# Mutational analysis of a minibinder against a bacterial cupin domain protein

A proline, set in a loop between two short stretches of strand, marked the site addressed on the target, a bacterial cupin domain-containing protein. The binder was a 65-residue minibinder with two helices. Nothing was measured experimentally: all structures and outcomes came from computational prediction.

Target sequence: MTKPPTIDQLVDHLQLEAHPEGGFFKETWRSELTLPSSALPGHPGLRNAGTSIIYLLPAGEVSALHRVRSDELWLHQLGDPLRLELCADSDGEFEERLVGPPPQGQLQALVPAGWWQTATPTEGPAGYSLVGCLVVPGFDFEDFEMLPAADHRNNS

Starting binder sequence: SSEEDEKEIEKIERFIEYYRFTIKKNKNLIEKGNVSEFIKEKYEKAIEERKDEIEDLEEELKKYQ

Predicted starting complex, target first:
């Protein structure tokens, strides 16, 4: 019988660093396979075929509203369910996915390339959500875009 | 083109505003005292890095003046 790990234990054991958007993360994989820009219309250069991170989001923190040019798959790992919101248009009606253990949540949720996304942990006994995020083709900051924030509140 | 410049300026300004918001959020978490010394150190390091990134972005904005 084991207690769920604390935030401190996870940050220490997984060697996580603070994420600029909030929470803690570490890149766990970056494919050595690369795709040339000729295969990636609209990308300014080559990309790794895929990247993954482990991402820890404490209760009360948010993954702020953003989009990337690649598909992003959110994968429940541990902790409280994560409320993921997504929309093709920044001013449209956002769809909600609860990323977490069944039957209340889904173990995986896909954010299609170019869709706007934001996420918050739901309140629960762990006090955090721990997820994997897989980005295909691999993540590059040149592909990352955030909305202008009129008052810096998340528009989720 | 000037349209491309306007889009780039807007992008940089969004990053600066987001980083300032995130710094403020992290400082509030530290001030509340709800985090361990270990986590406090992680937030303090991140705050300093984001300040440096803001300075670089502000310098980049000068290209468009």
């Amino acid at each position: 019988m084991t207690k769920p790990p604390t935030i401190d234990q996870l940050v220490d054991h997984l060697q996580l660093e603070a994420h600029p958007e909030g929470g803690f993360f570490k890149e766990t994989w970056r494919s050595e396979l690369t795709l040339p820009s000729s295969a990636l219309p609209g990308h300014p250069g080559l990309r790794n075929a895929g990247t993954s991170i482990i991402y820890l989001l404490p209760a009360g923190e948010v993954s702020a509203l953003h989009r990337v040019r690649s598909d992003e798959l959110w994968l429940h790992q541990l902790g409280d369910p994560l409320r993921l919101e997504l929309c093709a248009d920044s001013d449209g009606e956002f769809e909600e996915r609860l990323v977490g253990p069944p039957p209340q949540g889904q173990l995986q949720a896909l954010v299609p390339a170019g869709w706007w996304q934001t996420a918050t942990p739901t309140e629960g006994p762990a006090g955090y959500s721990l997820v994997g995020c897989l980005v295909v083709p691999g993540f590059d900051f040149e592909d990352f875009e955030m909305l202008p924030a009129a008052d810096h509140r998340n528009n989720s | 083109s000037s349209e491309e410049d306007e889009k780039e300026i807007e992008k940089i300004e969004r990053f600066i505003e987001y980083y300032r918001f995130t710094i403020k959020k992290n400082k509030n978490l530290i001030e509340k005292g709800n985090v361990s010394e270990f986590i406090k150190e992680k937030y303090e390091k991140a705050i300093e890095e984001r300040k440096d990134e803001i300075e670089d972005l502000e310098e980049e904005l000068k290209k468009y003046q």

Binder helix 1 lay against target Pro20, Glu61, Phe141 and Met146, while helix 2 mainly covered target residues between Ile7 and Phe24. Each mutant was made from and compared with the reference, the best design up to that point. Below, residues belong to the binder unless assigned to the target.

## 1. F21H/S36K/Y43W

In the starting design, Phe21 had no stable contact, Ser36 in the connecting loop hydrogen-bonded to target Asp8, and Tyr43 rested on target Phe24 while hydrogen-bonding to target Glu61. The predicted effect of F21H/S36K/Y43W on binding was a large reduction. The mutant could not be placed reliably on the target. Loss of the hydrogen bonds may have contributed, but the mutations could not be separated.

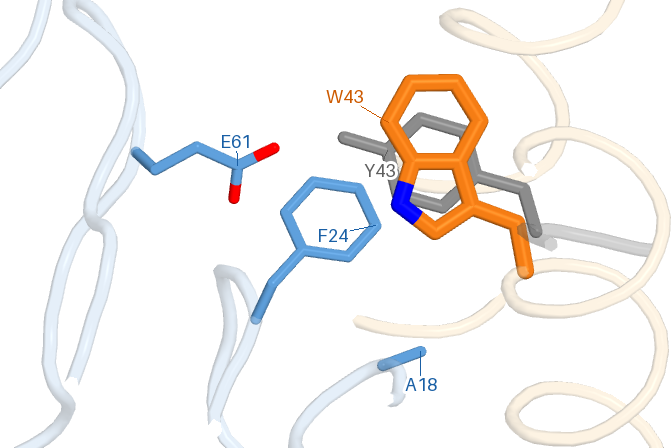
Y43W, with the old side chain in gray, the new one in orange and target Ala18, Phe24 and Glu61 in blue. Each close-up shows one of several predicted models, with close polar atoms joined by dashes; the discussion ignores those that don't recur across predictions.

## 2. F38L

Phe38, near the start of helix 2, lay against target Val11 and Asp12. The key point about F38L was that it strengthened the predicted interaction, and the mutant became the reference. Leucine kept those contacts and added target Asp8. A smaller, branched side chain may have fitted this target helix better than a flat ring.

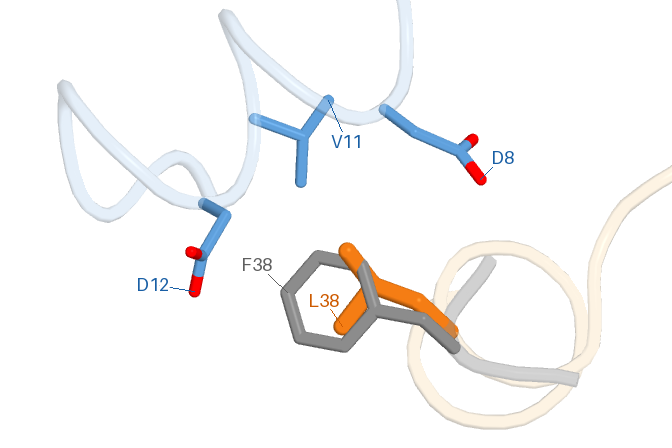
F38L beside target Asp8, Val11 and Asp12.

## 3. T22I/L38F

T22I/L38F altered Thr22, which grazed target Pro20 from helix 1, and Leu38, which touched target Asp8, Val11 and Asp12. What followed for predicted binding was impairment. Ile22 settled on the proline and Phe38 kept leucine's partners, while several other helix 1 contacts shifted. Undoing F38L probably contributed, so isoleucine at position 22 could not be judged separately.

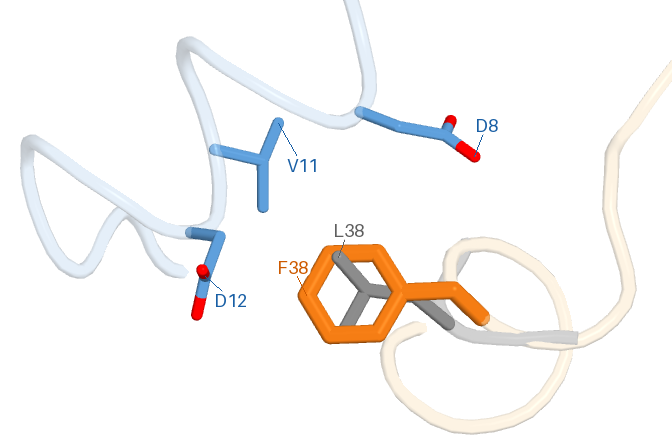
L38F with target Asp8, Val11 and Asp12.

## 4. K42G

Lys42 in helix 2 lay along target Val11, Glu17 and Phe24, hydrogen-bonded to the backbone of target Leu16 and formed a salt bridge with the glutamate. Versus the reference, K42G was predicted to be a far weaker binder. No dependable complex emerged. Glycine offers neither lysine's nonpolar stem nor its charged tip, and it may also have destabilized the helix.

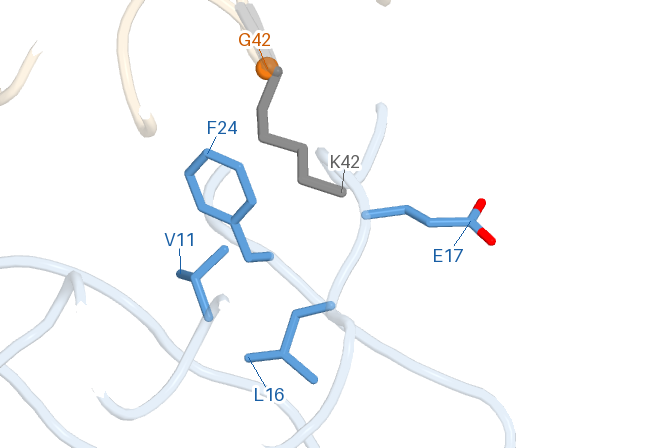
K42G among target Val11, Leu16, Glu17 and Phe24.

## 5. K25Y/L29I

In helix 1, Lys25 hydrogen-bonded to the backbone of target Val62, and Leu29 leaned on target Glu61. Judged against the reference, the effect of K25Y/L29I on computed binding was a reduction. Both contacts survived, and Tyr25 also reached target Glu21 and Gly22. Elsewhere, Tyr18 and Phe21 gained contacts, while Phe15 lost target Phe144 and Leu38 lost target Asp12. These mixed changes did not explain the decline.

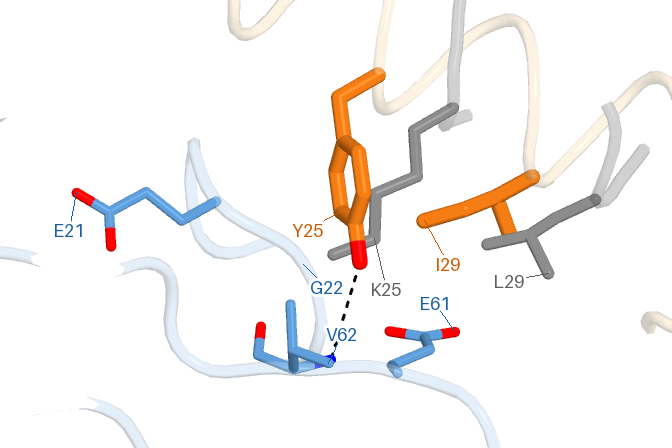
K25Y/L29I near target Glu21, Gly22, Glu61 and Val62.

## 6. L38A

Leu38 covered target Asp8, Val11 and Asp12. The main finding for L38A was that it weakened the modelled interaction. Alanine made no lasting contact, presumably being too short to reach. Together with F38L, this suggested a preferred size near that of leucine.

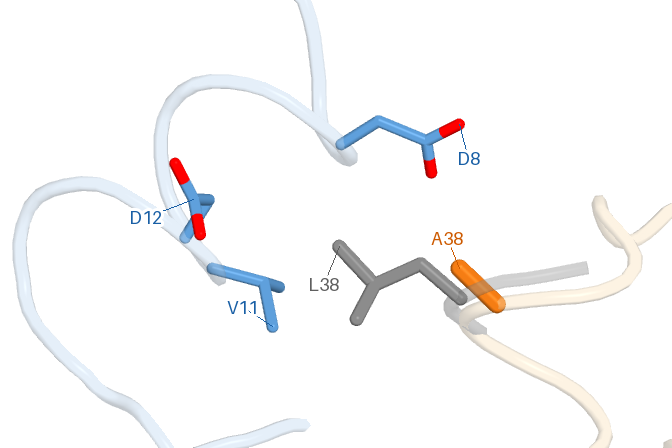
L38A opposite target Asp8, Val11 and Asp12.

## 7. Y19F/T22V/A46L

Y19F/T22V/A46L changed residues that only brushed the target: Tyr19 at target Pro20 and Phe141, Thr22 at target Pro20, and Ala46 at target Ala18. The predicted consequence was enhanced binding, and all three mutations were carried forward. Val22 sat against target Pro20, and Leu46 reached target Ala18 and Pro20 from helix 2. Phe19 had no stable contact in this model, and Phe15 lost target Phe144. Nonpolar cover of the proline from both helices was a plausible cause, although no mutation was tested alone.

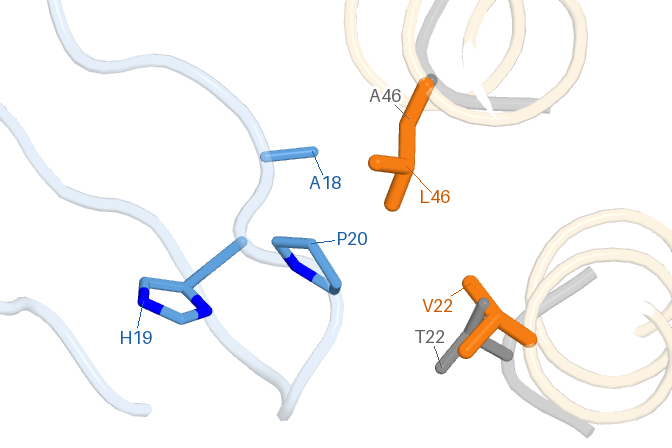
A46L and T22V around target Ala18, His19 and Pro20.

## 8. F15Y

Phe15 in helix 1 rested against target Phe141. Relative to the reference, F15Y was expected to bind about equally well, and it was not retained. Tyrosine kept the ring contact, and its hydroxyl apparently added little. New contacts elsewhere, from Glu17, Tyr18 and Phe21 to target Pro148, Pro20 and Met146 respectively, brought no net benefit.

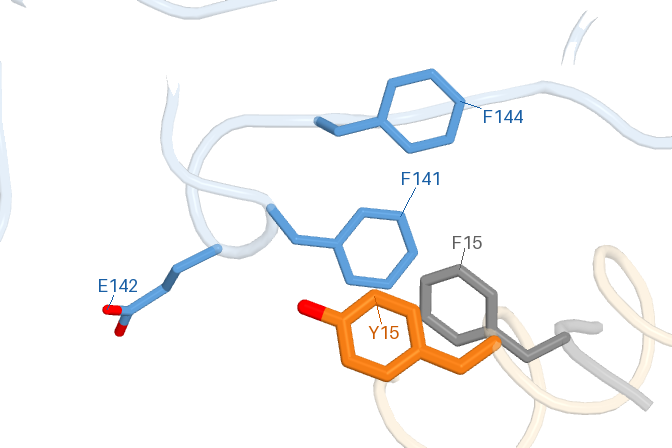
F15Y beside target Phe141, Glu142 and Phe144.

## 9. L29Y

Leu29, late in helix 1, now only skimmed target Glu61. The effect of L29Y on predicted binding was a large reduction. Tyrosine nevertheless packed against that glutamate, Lys25 formed a salt bridge with it, and Ile39 reached target Ile7, while Leu38 lost target Asp12. The contacts did not account for so large a drop.

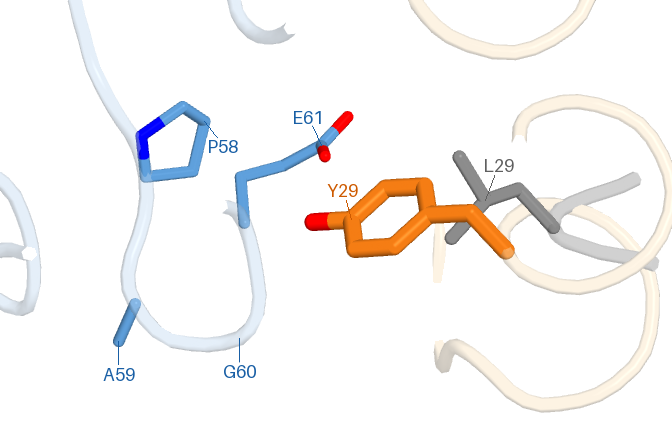
L29Y near target Pro58, Ala59, Gly60 and Glu61.

## 10. R14K/Y18L/L38Q

Arg14 lay at the fringe of target Glu145, Met146 and Pro148, Tyr18 touched target Met146, and Leu38 touched target Val11 and Asp12. The essential result for R14K/Y18L/L38Q was a weaker computed interaction. Lys14 made no persistent contact, and Leu18 stayed on the methionine. Gln38 kept target Val11 and hydrogen-bonded to the side chain and backbone of target Asp8. Those bonds may not have repaid the loss of leucine's nonpolar surface, but either accompanying mutation could also have been responsible.

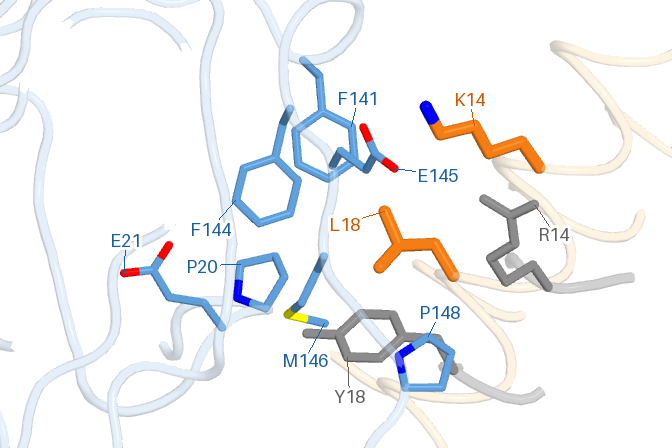
Y18L and R14K with target Pro20, Phe141, Phe144, Glu145, Met146 and Pro148.

## 11. Y18M

Y18M replaced the helix 1 tyrosine that touched target Met146. What followed for modelled binding was enhancement, and this mutant became the reference. Met18 contacted target Phe141 and Phe144 as well as Met146, and Phe21 also met that target methionine. The flexible, unbranched side chain probably adapted to this hydrophobic cluster better than a rigid ring.

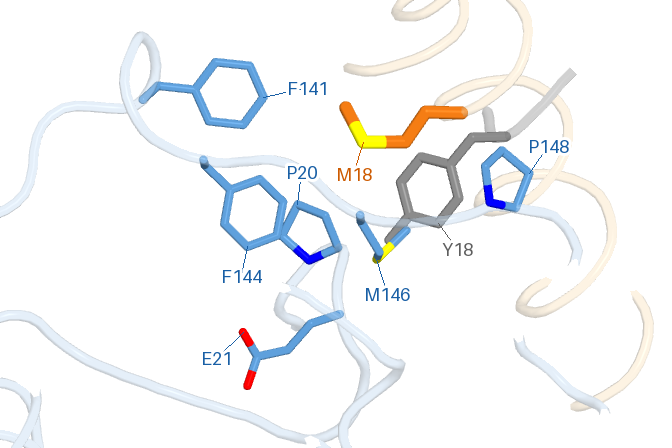
Y18M among target Pro20, Glu21, Phe141, Phe144, Met146 and Pro148.

## 12. M18Y/F21L/I39T

Met18 engaged target Phe141, Phe144 and Met146; Phe21 lay on target Met146, Pro148 and Asp151; and Ile39 met target Val11 and Phe24. Compared with the reference, M18Y/F21L/I39T was predicted to bind far more weakly. Its position on the target was uncertain. Reversing Y18M while shrinking two other nonpolar side chains may have loosened both helices at once.

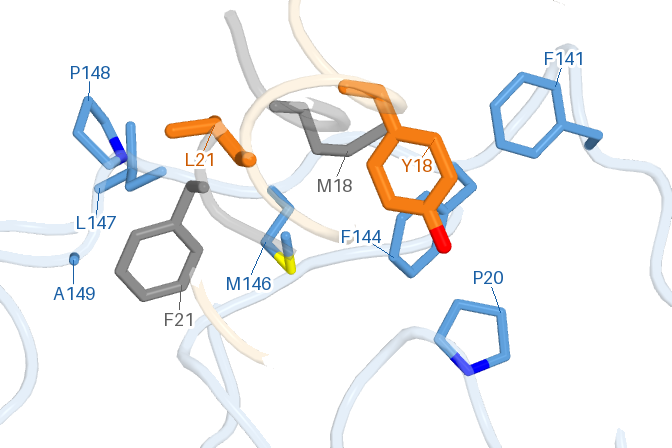
M18Y and F21L near target Pro20, Phe141, Phe144, Met146 and Pro148.

## 13. I39F

Ile39 in helix 2 nestled against target Val11 and Phe24. The computed effect of I39F on binding was a severe reduction. No reliable binding geometry was found. Because phenylalanine is also hydrophobic, the likely problem was size or shape, with too little room for a ring.

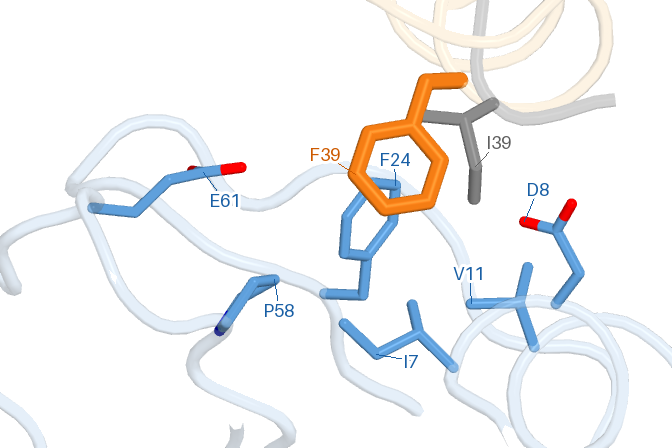
I39F among target Ile7, Asp8, Val11, Phe24, Pro58 and Glu61.

## 14. L46R

Leu46 covered target Ala18 and Pro20. The point to note about L46R was that it greatly weakened the predicted interaction. The binder no longer adopted a well-defined position. Arginine presumably brought charge against a nonpolar patch that could not compensate for its lost hydration.

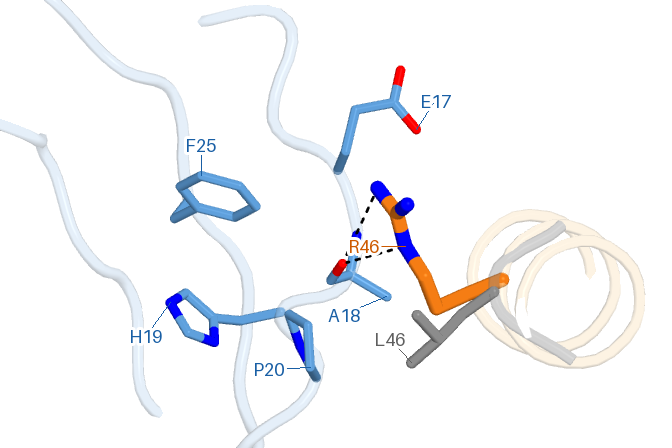
L46R beside target Glu17, Ala18, His19, Pro20 and Phe25.

## 15. K24Q/K25R

K24Q/K25R changed adjacent lysines in helix 1: Lys24 had no regular partner on the target, and Lys25 now hydrogen-bonded to the backbone of target Glu21. The predicted result was enhanced binding, and both mutations entered the reference. Gln24 remained unengaged, whereas Arg25 hydrogen-bonded to the backbone of target His19, Pro20 and Glu21. A guanidinium group can bridge several carbonyls, making arginine the likelier contributor, although it was not tested alone.

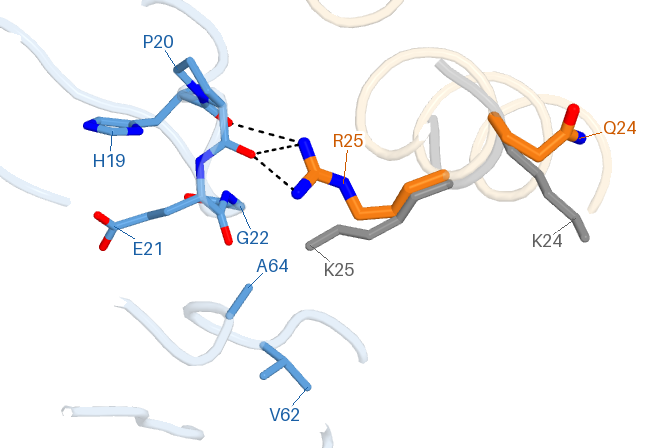
K24Q/K25R with target His19, Pro20, Glu21, Gly22, Val62 and Ala64.

## 16. Y43R

Tyr43 in helix 2 lay against target Phe24 and Glu61 and hydrogen-bonded to the latter. Versus the reference, Y43R was expected to be the weaker binder. Arginine kept target Phe24 and formed a salt bridge with target Glu61. However, Arg25 lost its bond to target His19, Leu29 left target Glu61, and Lys45 no longer rested on target Glu17. The tyrosine ring may have supported the surrounding interface in a way that the charge pair could not.

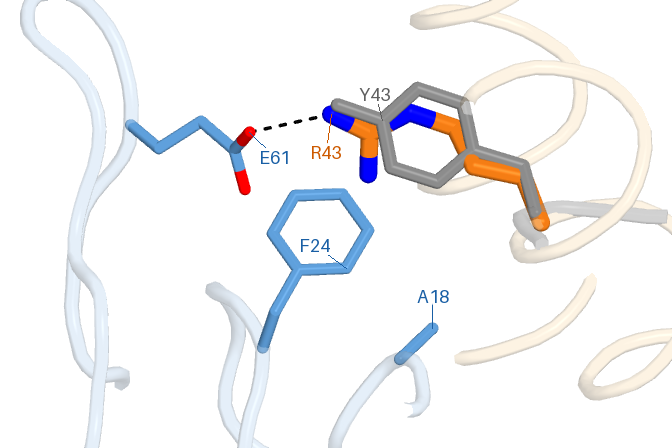
Y43R near target Ala18, Phe24 and Glu61.

## Final design and preferences of the target

The best design overall was mutant 15, which carried Y18M/Y19F/T22V/K24Q/K25R/F38L/A46L. Its predicted binding was far better than that of the starting design, and its interface was modelled with confidence.

Final binder sequence: SSEEDEKEIEKIERFIEMFRFVIQRNKNLIEKGNVSELIKEKYEKLIEERKDEIEDLEEELKKYQ

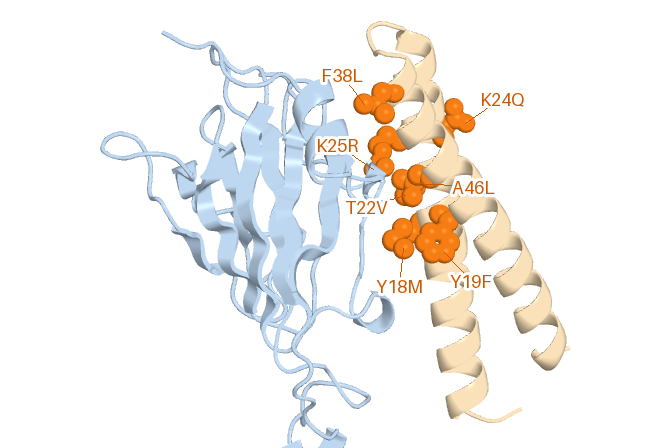
The final complex, with the target in pale blue, the binder in pale orange and side chains that differ from the start as orange spheres.

The predictions favored surrounding target Pro20, with nonpolar Val22 and Leu46 against its ring and Arg25 donating hydrogen bonds to the local backbone, although each arrived alongside other mutations. At target Phe141, Phe144 and Met146, they favored a flexible methionine at position 18, flanked in the final model by aromatic residues at 15, 19 and 21. Position 15 accepted phenylalanine or tyrosine.

Around target Val11 and Phe24, the models preferred medium-sized aliphatic side chains, Leu38 and Ile39, together with residues that combined packing with polar bonds: Lys42 toward target Leu16 and Glu17, and Tyr43 toward target Glu61. In the final model, Lys11, Ser36 and Lys45 supplied further polar links, to target Glu142, Asp8 and Glu17 respectively.

The single changes that the predictions most strongly disfavored were tyrosine at 29, phenylalanine at 39, glycine at 42 and arginine at 46. Alanine or phenylalanine at 38 and arginine at 43 carried smaller penalties. Added contacts alone were a poor guide, and the predictions appeared to favor side chains matched to the local surface in size, shape and polarity.